# An antibody Fv against a helical face of a STAS/SEC14 domain

The surface covered by the binder lay mainly on two helical stretches of a STAS/SEC14 domain-containing protein from Myxococcota. One presented acidic side chains interspersed with alanines, and the other a proline and a leucine among charged residues. All structures and binding outcomes described here were computational predictions, and none was measured.

Target sequence: MALRARFQGHLDAAEGARAADAFAERLAEATPPVAVIFDVREMSGYDSGARKAWQERLWPLRKRIASIRLRGGTPIVRMGGTTLGMLLGIRVHTE

Starting antibody Fv: VH: EVQLQQSGPELVKPGASVKISCKASGYDFDNTKINWVKQSHGKNLEWIGLIRTSNGSTRYNQKFKGKATLTVDKSSRTAYMELLSLTSEDSAVYYCARSGIDVNFFKVWGAGTTVTVSS VL: DIQMTQTTSSLSASLGDRVTISCRASQDIRRMVHWYQQKPDGTVNLLIFYTRTKKSGVPSRFSGSGSGTDYSLTISNLEQEDIATYFCQQSYGGVLTFGGGTKLEIK

Computed backbone of the complex, before any changes:
């Protein structure tokens, strides 16, 4: 099963937390294993609080995730996504 | 909207049994767990057990083994709980509640079924 | 079994107040705590799962926090519709258990 999230512009801590809440609810309802796809082609950056919020929300659900794919992204955004995957123990693929 | 519709209130005598139903609507019944929760005296909540809707497998709180039997009918999208050998201590409101596969929090709750055991 | 303790059984507050409802586990539950609201008519709604994650449609004034054995639900800017009993529930143990509930009333 695939779950997708698309990001545009800068993701601040508050919006990051709201987006992470919504995504975690979808992940909890999904049938594992889940392929996660982050479309970051139009993402310019993120606050460290946003990355932390996503890590906190996905951690209890991490075993449902088979893989994370990042579509696009600047070097900073890709580093953020790779760091998130590393902290969750999930392989991240960039494309 | 996704809902769980429970059968109506039951007034029963000690020693009898009762079967409570919980019908699912508005979502994929085959990939969930139906949990049952007892609420005593309008306050205390106790988890009774769960049943997987896909294959009918169950897990029980040890306290309720021998008291409760959980079943499911996939064709009618209905879960059942039968309570056996009723005593006054079984008088309570009984909820069914849905959880996803491999998660144990309850996103959708039925309205509850009141069971009153009296002589 | 893991015991969940809500020491405050009843709590009164004014509209607009910030209230915090506490829940303590008998052992570390690794943040596997969930919060429910039971309205006076008996309707039960999930508010928060895994300590901090808000279910969709839950107002932003609800938040959760905690770790280890100590957890809390905070309601900021209290509204009339928040009159309810609030329960914590753990899912770390093999037997799912609930706190005794905290009844919230508006002065």
């Amino acid at each position: 099963m695939a779950l997708r999230a698309r990001f545009q512009g800068h993701l601040d801590a508050a919006e990051g937390a709201r987006a992470a809440d919504a995504f975690a609810e979808r992940l909890a309802e999904a049938t594992p294993p889940v392929a996660v796809i982050f479309d970051v082609r139009e993402m310019s950056g993120y606050d460290s609080g946003a990355r932390k919020a996503w890590q906190e929300r996905l951690w209890p659900l991490r075993k449902r995730i088979a893989s994370i794919r990042l579509r696009g992204g600047t070097p900073i955004v890709r580093m953020g996504g790779t760091t998130l995957g590393m902290l969750l123990g999930i392989r991240v693929h960039t494309e | 909207e996704v809902q769980l519709q429970q059968s109506g209130p039951e007034l029963v005598k000690p020693g009898a049994s009762v079967k409570i139903s919980c019908k699912a609507s508005g979502y994929d019944f085959d990939n969930t767990k139906i949990n049952w929760v007892k609420q005593s005296h309008g306050k205390n909540l106790e988890w009774i057990g769960l049943i997987r809707t896909s294959n009918g497998s169950t897990r029980y709180n040890q306290k309720f083994k021998g008291k409760a039997t959980l079943t499911v009918d996939k064709s009618s999208r209905t879960a059942y709980m039968e309570l056996l050998s009723l005593t006054s201590e079984d008088s309570a409101v009984y909820y069914c509640a849905r959880s996803g596969i491999d998660v144990n929090f309850f996103k959708v709750w039925g309205a509850g079924t009141t069971v009153t055991v009296s002589s | 079994d893991i015991q969940m303790t809500q020491t405050t059984s009843s709590l009164s507050a004014s509209l607009g107040d910030r209230v915090t409802i506490s829940c303590r586990a008998s052992q570390d539950i690794r943040r596997m705590v969930h919060w429910y609201q039971q309205k006076p008519d008996g309707t039960v709604n999930l508010l928060i799962f895994y300590t901090r994650t808000k279910k969709s449609g839950v107002p932003s004034r609800f938040s959760g926090s905690g770790s280890g054995t100590d957890y809390s639900l905070t309601i900021s800017n209290l509204e009339q519709e928040d009159i309810a009993t609030y329960f914590c529930q753990q899912s770390y143990g093999g037997v799912l258990t609930f706190g005794g509930g905290t009844k919230l009333e508006i002065k």

Residues were numbered sequentially along each chain, without an antibody numbering scheme. At the outset, heavy-chain CDR-H3 met target Glu25, Ala28, Glu29 and Arg64, while light-chain CDR-L2 spanned both helices. Each trial was made on, and compared with, the best design so far, called the parent sequence.

## The CDR-H3 and CDR-L2 contacts

The first trial put leucine in place of heavy-chain Phe105, which rested on target Ala28, and valine in place of light-chain Ser56, which hydrogen-bonded to target Glu25. Predicted binding moved sharply downward, and the complex could not be placed reliably. Valine lacks serine's hydroxyl, a plausible cost, although either change could have been responsible.

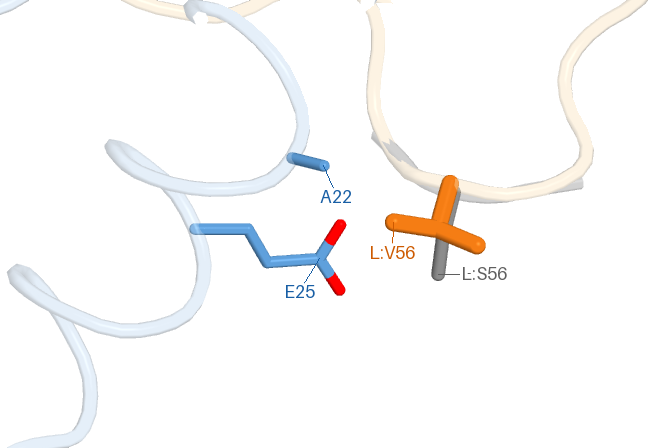
Valine in place of light-chain Ser56, overlaid on the parent's pose near target Ala22 and Glu25, with the old side chain gray, the new one orange and the target blue. Dashes in these pictures mark polar contacts in a single prediction; only those that persist from model to model count as bonds in the text.

Leucine in place of heavy-chain Phe105 was next paired with glutamate in place of light-chain Lys54, which made a backbone hydrogen bond to target Asp21. The parent sequence held a large predicted advantage. The variant's position was uncertain, but repulsion from target Asp21 or poorer packing by the leucine may have contributed.

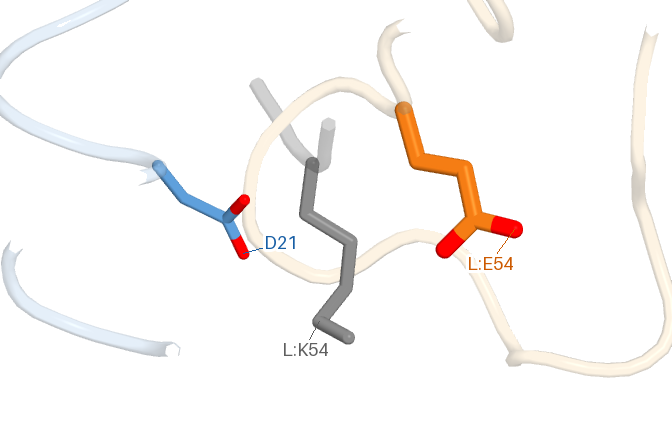
Glutamate in place of light-chain Lys54, beside target Asp21.

The third trial put arginine in place of light-chain Tyr50, which lay against target Pro60 and Leu61. Carrying this change, the binder was predicted to be severely impaired, and no dependable arrangement emerged. A flexible, charged side chain probably suited this nonpolar patch less well than an aromatic ring.

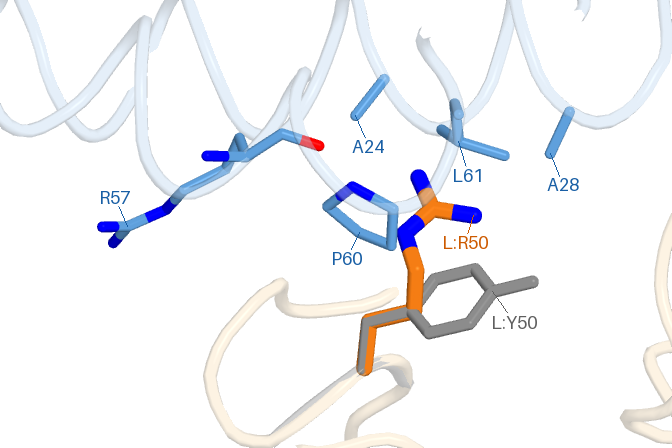
Arginine in place of light-chain Tyr50, overlaid on the parent's pose near target Arg57, Pro60 and Leu61.

Glycine in place of heavy-chain Asp102, which grazed target Pro32 and Arg64, came with aspartate in place of heavy-chain Phe105, the partner of target Ala28. The pair was computed to be highly unfavorable and left the binding geometry unresolved. Glycine may have loosened the loop, or a carboxylate may have sat poorly against alanine.

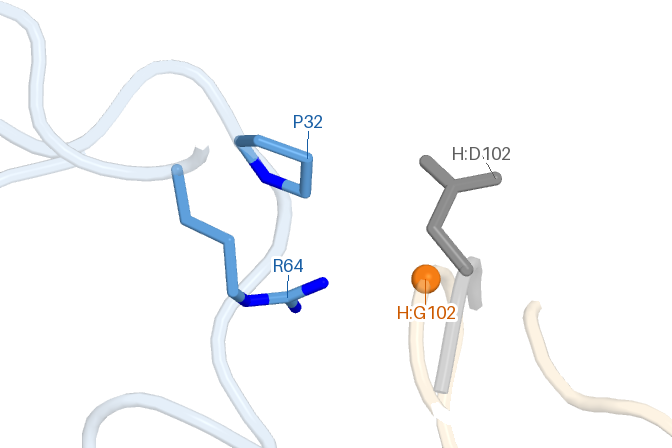
Glycine in place of heavy-chain Asp102, overlaid on the parent's pose near target Pro32 and Arg64.

The fifth trial put glutamate in place of heavy-chain Ile101, which formed a backbone hydrogen bond with target Arg64. Predicted binding fell steeply, with no trustworthy placement. Since a backbone bond need not depend on the side chain, isoleucine may have mattered by shaping the loop.

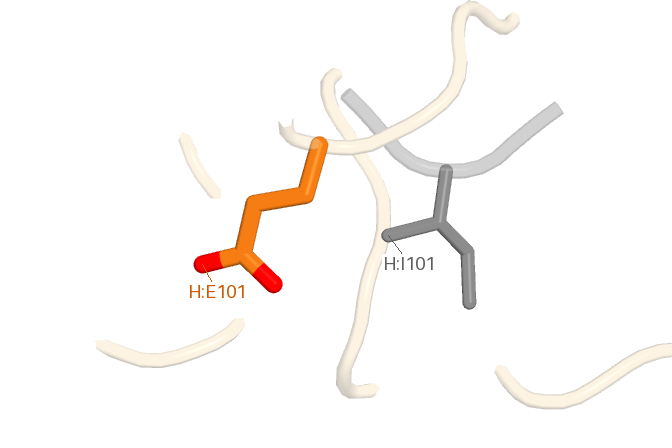
Glutamate in place of heavy-chain Ile101, with no target residue near enough to draw.

Tryptophan in place of heavy-chain Phe105, over target Ala28, accompanied asparagine in place of light-chain Thr53, which touched target Asp21 and Arg57. The predicted advantage lay heavily with the parent sequence. The variant's contacts could not be established, so crowding by the larger ring and loss of threonine's compact fit both remained possible.

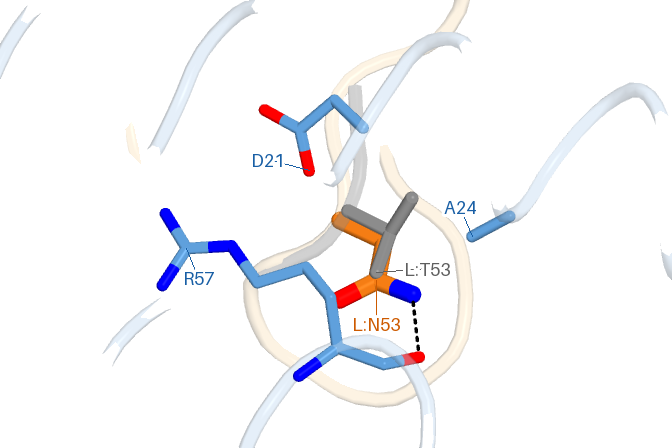
Asparagine in place of light-chain Thr53, near target Asp21, Ala24 and Arg57.

## CDR-H3 around target Ala28, Glu29 and Arg64

The seventh trial put phenylalanine in place of heavy-chain Lys107, which lay against target Glu25 and Glu29 and formed a salt bridge with the former. It also put lysine in place of light-chain Arg31, which had no stable contact. With both changes, the binder was improved in predicted binding and became the parent sequence. The new ring settled on target Ala28 and Glu29, while light-chain Lys31 stayed unengaged. Light-chain Lys55 took over the pairing with target Glu25, and light-chain Arg52 packed against target Arg57, although heavy-chain Ile101 and Phe105 lost their contacts. Aromatic packing, with the charge pair supplied from elsewhere, may explain the gain, but neither change was tested alone.

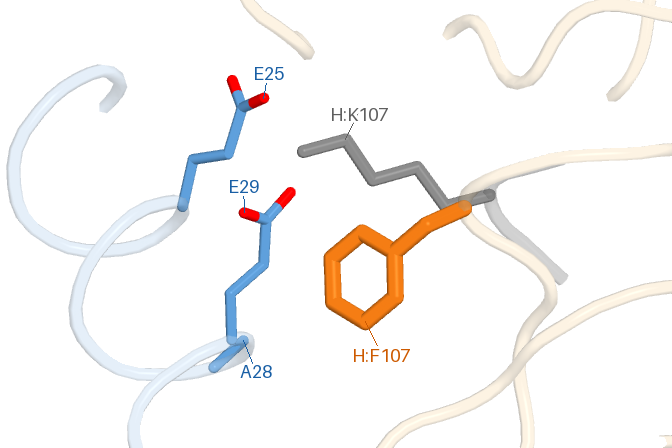
Phenylalanine in place of heavy-chain Lys107, near target Glu25, Ala28 and Glu29.

Alanine in place of heavy-chain Gly100 and phenylalanine in place of light-chain Tyr92 altered two positions without persistent target contacts. The prediction was favorable, and both were carried forward. The alanine met target Glu29, heavy-chain Ile101 recovered its bond to target Arg64, and light-chain Phe92 made no lasting contact. The added methyl group may have steadied CDR-H3, though its share of the gain was not isolated.

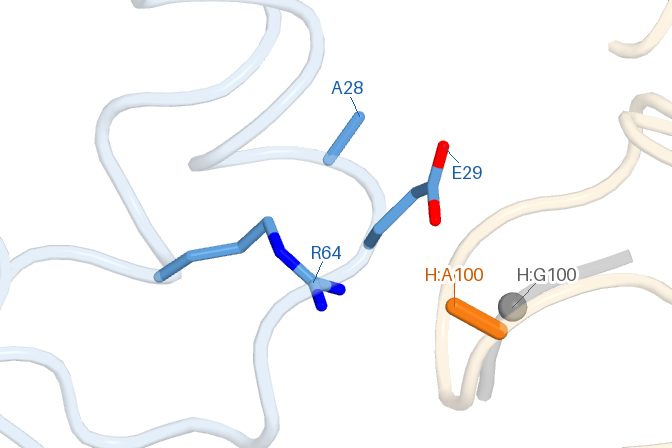
Alanine in place of heavy-chain Gly100, near target Ala28, Glu29 and Arg64.

The ninth trial put threonine in place of heavy-chain Val103, which leaned on target Arg64. Predicted binding went down. Threonine only brushed that arginine, which gained a salt bridge with heavy-chain Asp102 but lost its bond with heavy-chain Ile101; light-chain Phe49 also left target Ala24. Because threonine resembles valine in shape, the result suggested a need for nonpolar surface against the arginine's aliphatic stem.

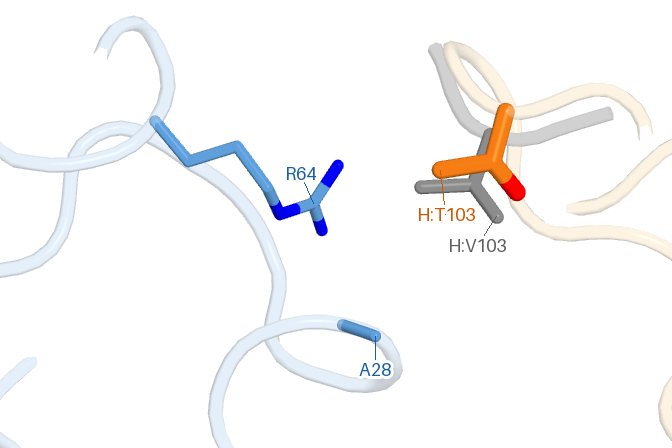
Threonine in place of heavy-chain Val103, near target Ala28 and Arg64.

## CDR-L2 across the two helices

The tenth trial put tyrosine in place of light-chain Phe49, a framework residue lying on target Ala24 and Glu25, and lysine in place of light-chain Arg52, which packed and formed a salt bridge with target Glu56, near the like charge of target Arg57. The computed comparison strongly favored the parent sequence. No reliable complex was obtained, leaving the cost of these conservative changes unexplained.

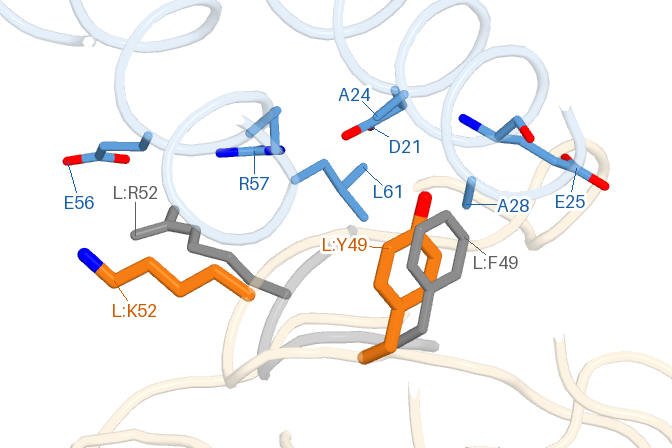
Tyrosine in place of light-chain Phe49 and lysine in place of light-chain Arg52, near target Ala24, Glu25, Glu56 and Arg57.

Aspartate in place of light-chain Tyr50, which covered target Pro60 and Leu61, was combined with proline in place of light-chain Thr53, which met target Asp21 and Arg57. So changed, the binder was greatly impaired in modelled binding and found no clear position. Charge again seemed ill suited to the nonpolar patch, and proline may have distorted the loop.

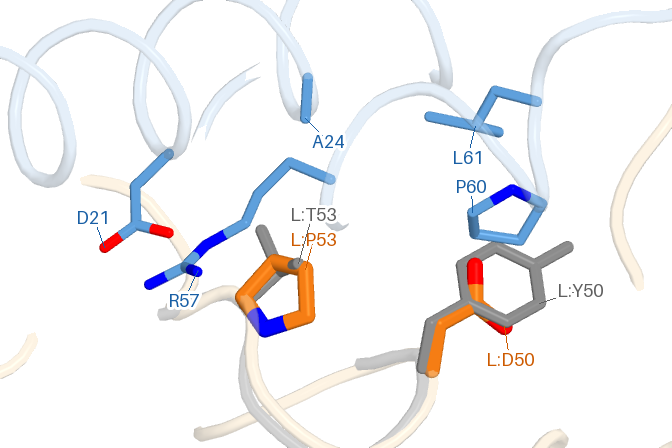
Aspartate in place of light-chain Tyr50 and proline in place of light-chain Thr53, overlaid on the parent's pose near target Asp21, Arg57, Pro60 and Leu61.

The twelfth trial joined glutamate in place of heavy-chain Ile101, bonded to target Arg64, with aspartate in place of light-chain Arg52, paired with target Glu56. The predicted effect was strongly unfavorable. The glutamate held no stable contact, and the aspartate faced the like charge of target Glu56. These costs probably outweighed a new salt bridge between heavy-chain Asp102 and target Arg64.

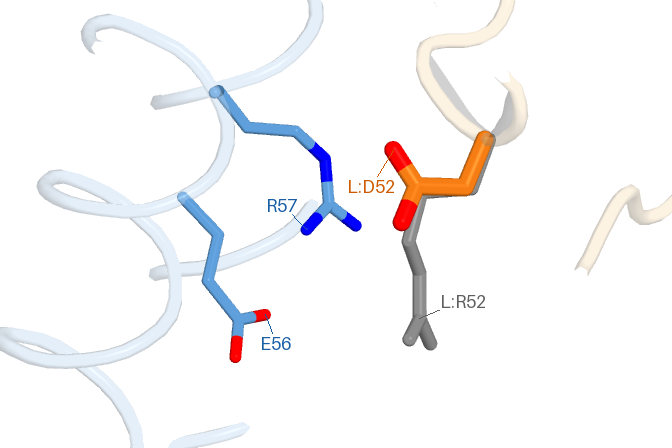
Aspartate in place of light-chain Arg52, near target Glu56 and Arg57.

Leucine in place of light-chain Lys54 altered a residue that by then only skimmed target Asp21 and Glu25. Predicted binding moved in neither direction to any real extent, and the parent sequence was retained. Leucine was equally peripheral, although light-chain Lys55 gained packing against target Glu25. A positive charge at light-chain position 54 thus appeared dispensable.

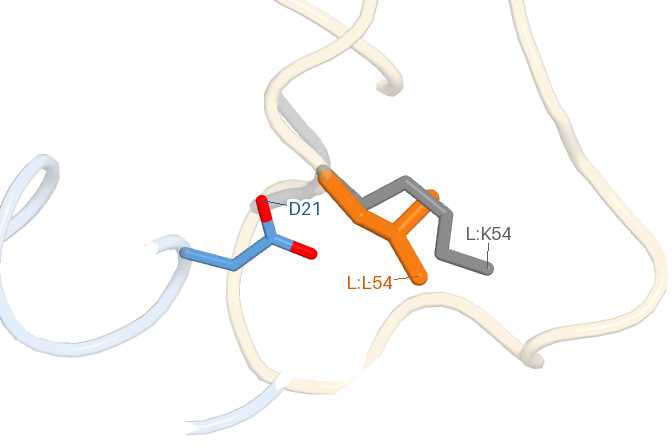
Leucine in place of light-chain Lys54, beside target Asp21.

## The heavy-chain loops and the CDR-L2 rim

The fourteenth trial put leucine in place of heavy-chain Asp102, at the fringe of target Pro32 and Arg64, and phenylalanine in place of light-chain Arg52, the partner of target Glu56. The parent sequence kept a wide predicted advantage. The variant could not be positioned with confidence; either new side chain may have been the wrong shape for its site.

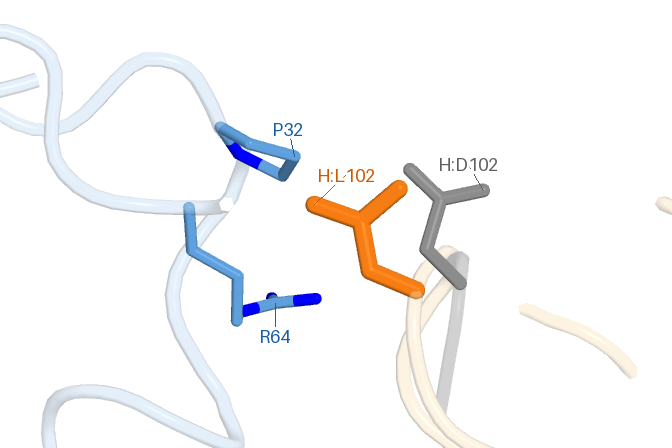
Leucine in place of heavy-chain Asp102, overlaid on the parent's pose near target Pro32 and Arg64.

Alanine in place of heavy-chain Arg98, which formed a salt bridge with target Glu29, came with aspartate in place of heavy-chain Val103, which touched target Arg64. Carrying both, the binder was expected to bind far less well, and its orientation was unresolved. Loss of the charge pair, of nonpolar packing, or of both was a likely cause.

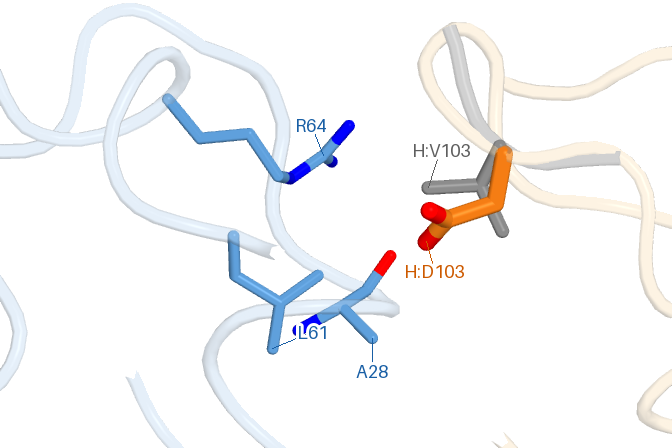
Aspartate in place of heavy-chain Val103, overlaid on the parent's pose near target Ala28, Leu61 and Arg64.

The sixteenth trial put glutamate in place of heavy-chain Lys33, a CDR-H1 residue with no consistent target contact. The change was predicted to be favorable and was kept. Glutamate likewise stayed off the target, and heavy-chain Arg98 lost its salt bridge with target Glu29, so the contacts did not explain the gain.

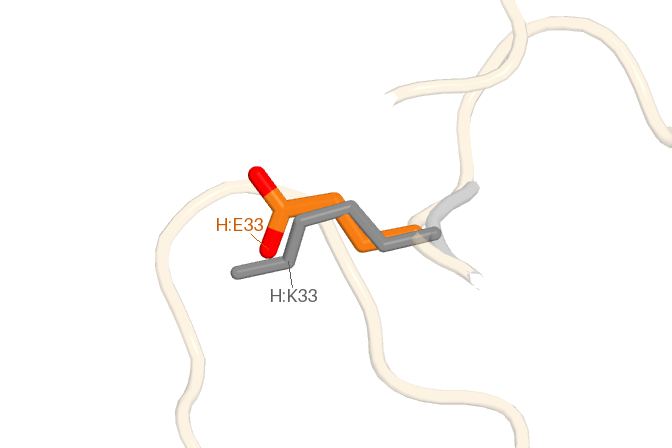
Glutamate in place of heavy-chain Lys33, with no target residue near enough to draw.

Alanine in place of heavy-chain Val103, against target Arg64, was then paired with arginine in place of light-chain Ser56, hydrogen-bonded to target Glu25. Predicted binding dropped sharply. Alanine scarcely reached target Ala28 and Arg64. Arginine lay against target Glu25 and kept the backbone bond, but that glutamate lost both serine's other hydrogen bond and its salt bridge with light-chain Lys55. Reduced packing and a disrupted polar network may each have contributed.

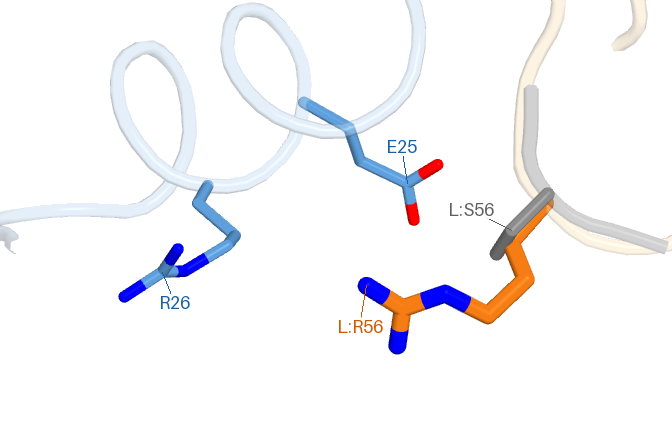
Arginine in place of light-chain Ser56, near target Glu25 and Arg26.

The eighteenth trial put leucine in place of heavy-chain Val103, still on target Arg64, and valine in place of light-chain Arg52, which paired with target Glu56 and lay against target Arg57. The predicted advantage went to the variant, and both changes were kept. Leucine spanned target Ala28, Leu61 and Arg64, while valine rested on target Glu56 and Arg57. Light-chain Lys54 regained its backbone bond to target Asp21, and light-chain Phe49 lost contact with target Ala24. Broader packing and relief of repulsion between arginines may together have outweighed the lost salt bridge.

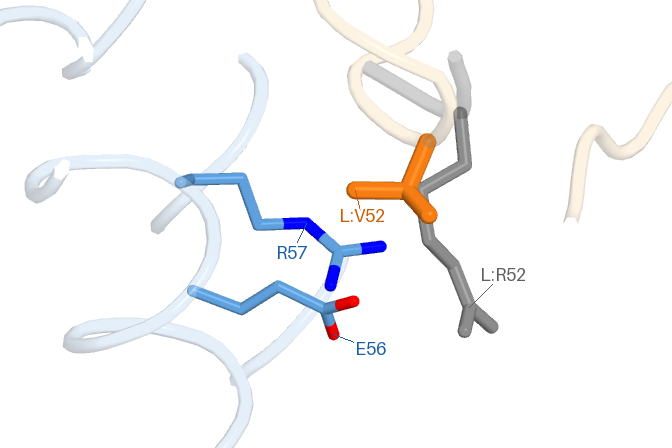
Valine in place of light-chain Arg52, near target Glu56 and Arg57.

## The interface as a whole

This last variant was the best overall, with a confidently modelled interface and predicted binding far better than at the start. It carried heavy-chain Glu33, Ala100, Leu103 and Phe107, and light-chain Lys31, Val52 and Phe92. In its final model, heavy-chain Arg98 again paired with target Glu29, and light-chain Lys31 formed a salt bridge with target Glu56.

Final antibody Fv: VH: EVQLQQSGPELVKPGASVKISCKASGYDFDNTEINWVKQSHGKNLEWIGLIRTSNGSTRYNQKFKGKATLTVDKSSRTAYMELLSLTSEDSAVYYCARSAIDLNFFFVWGAGTTVTVSS VL: DIQMTQTTSSLSASLGDRVTISCRASQDIRKMVHWYQQKPDGTVNLLIFYTVTKKSGVPSRFSGSGSGTDYSLTISNLEQEDIATYFCQQSFGGVLTFGGGTKLEIK

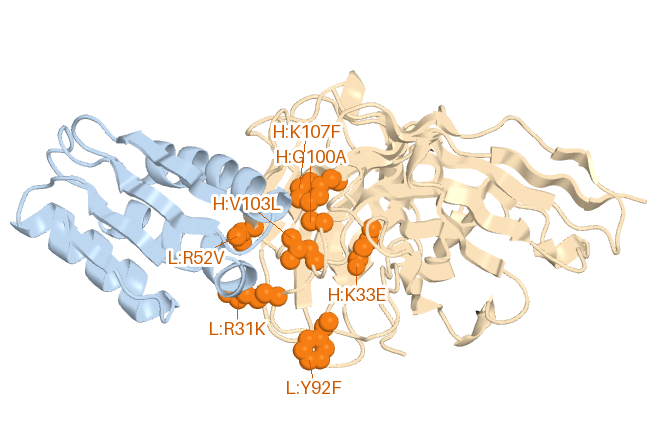
The whole final complex, with the target pale blue, the binder pale orange and side chains that differ from the start as orange spheres.

The predictions favored a nonpolar center: leucine at heavy-chain 103 across target Ala28, Leu61 and Arg64, phenylalanine at heavy-chain 107 over target Ala28 and Glu29, and tyrosine at light-chain 50 on target Pro60 and Leu61. Compact light-chain Val52 and Thr53 suited the surface around target Arg57. The acidic helix was best served by basic or hydrogen-bonding partners, namely heavy-chain Arg98 for target Glu29, light-chain Lys55 and Ser56 for target Glu25, and a backbone bond from light-chain 54 to target Asp21.

The clearest things to avoid, from single changes, were arginine at light-chain 50, glutamate at heavy-chain 101 and polar threonine at heavy-chain 103. Paired changes argued less directly against acidic residues in CDR-L2, against a small or charged residue at heavy-chain 103, and against replacing heavy-chain Phe105 or light-chain Phe49, Thr53 and Ser56. Most predicted gains also arose in pairs, so they supported those combinations more firmly than any one member.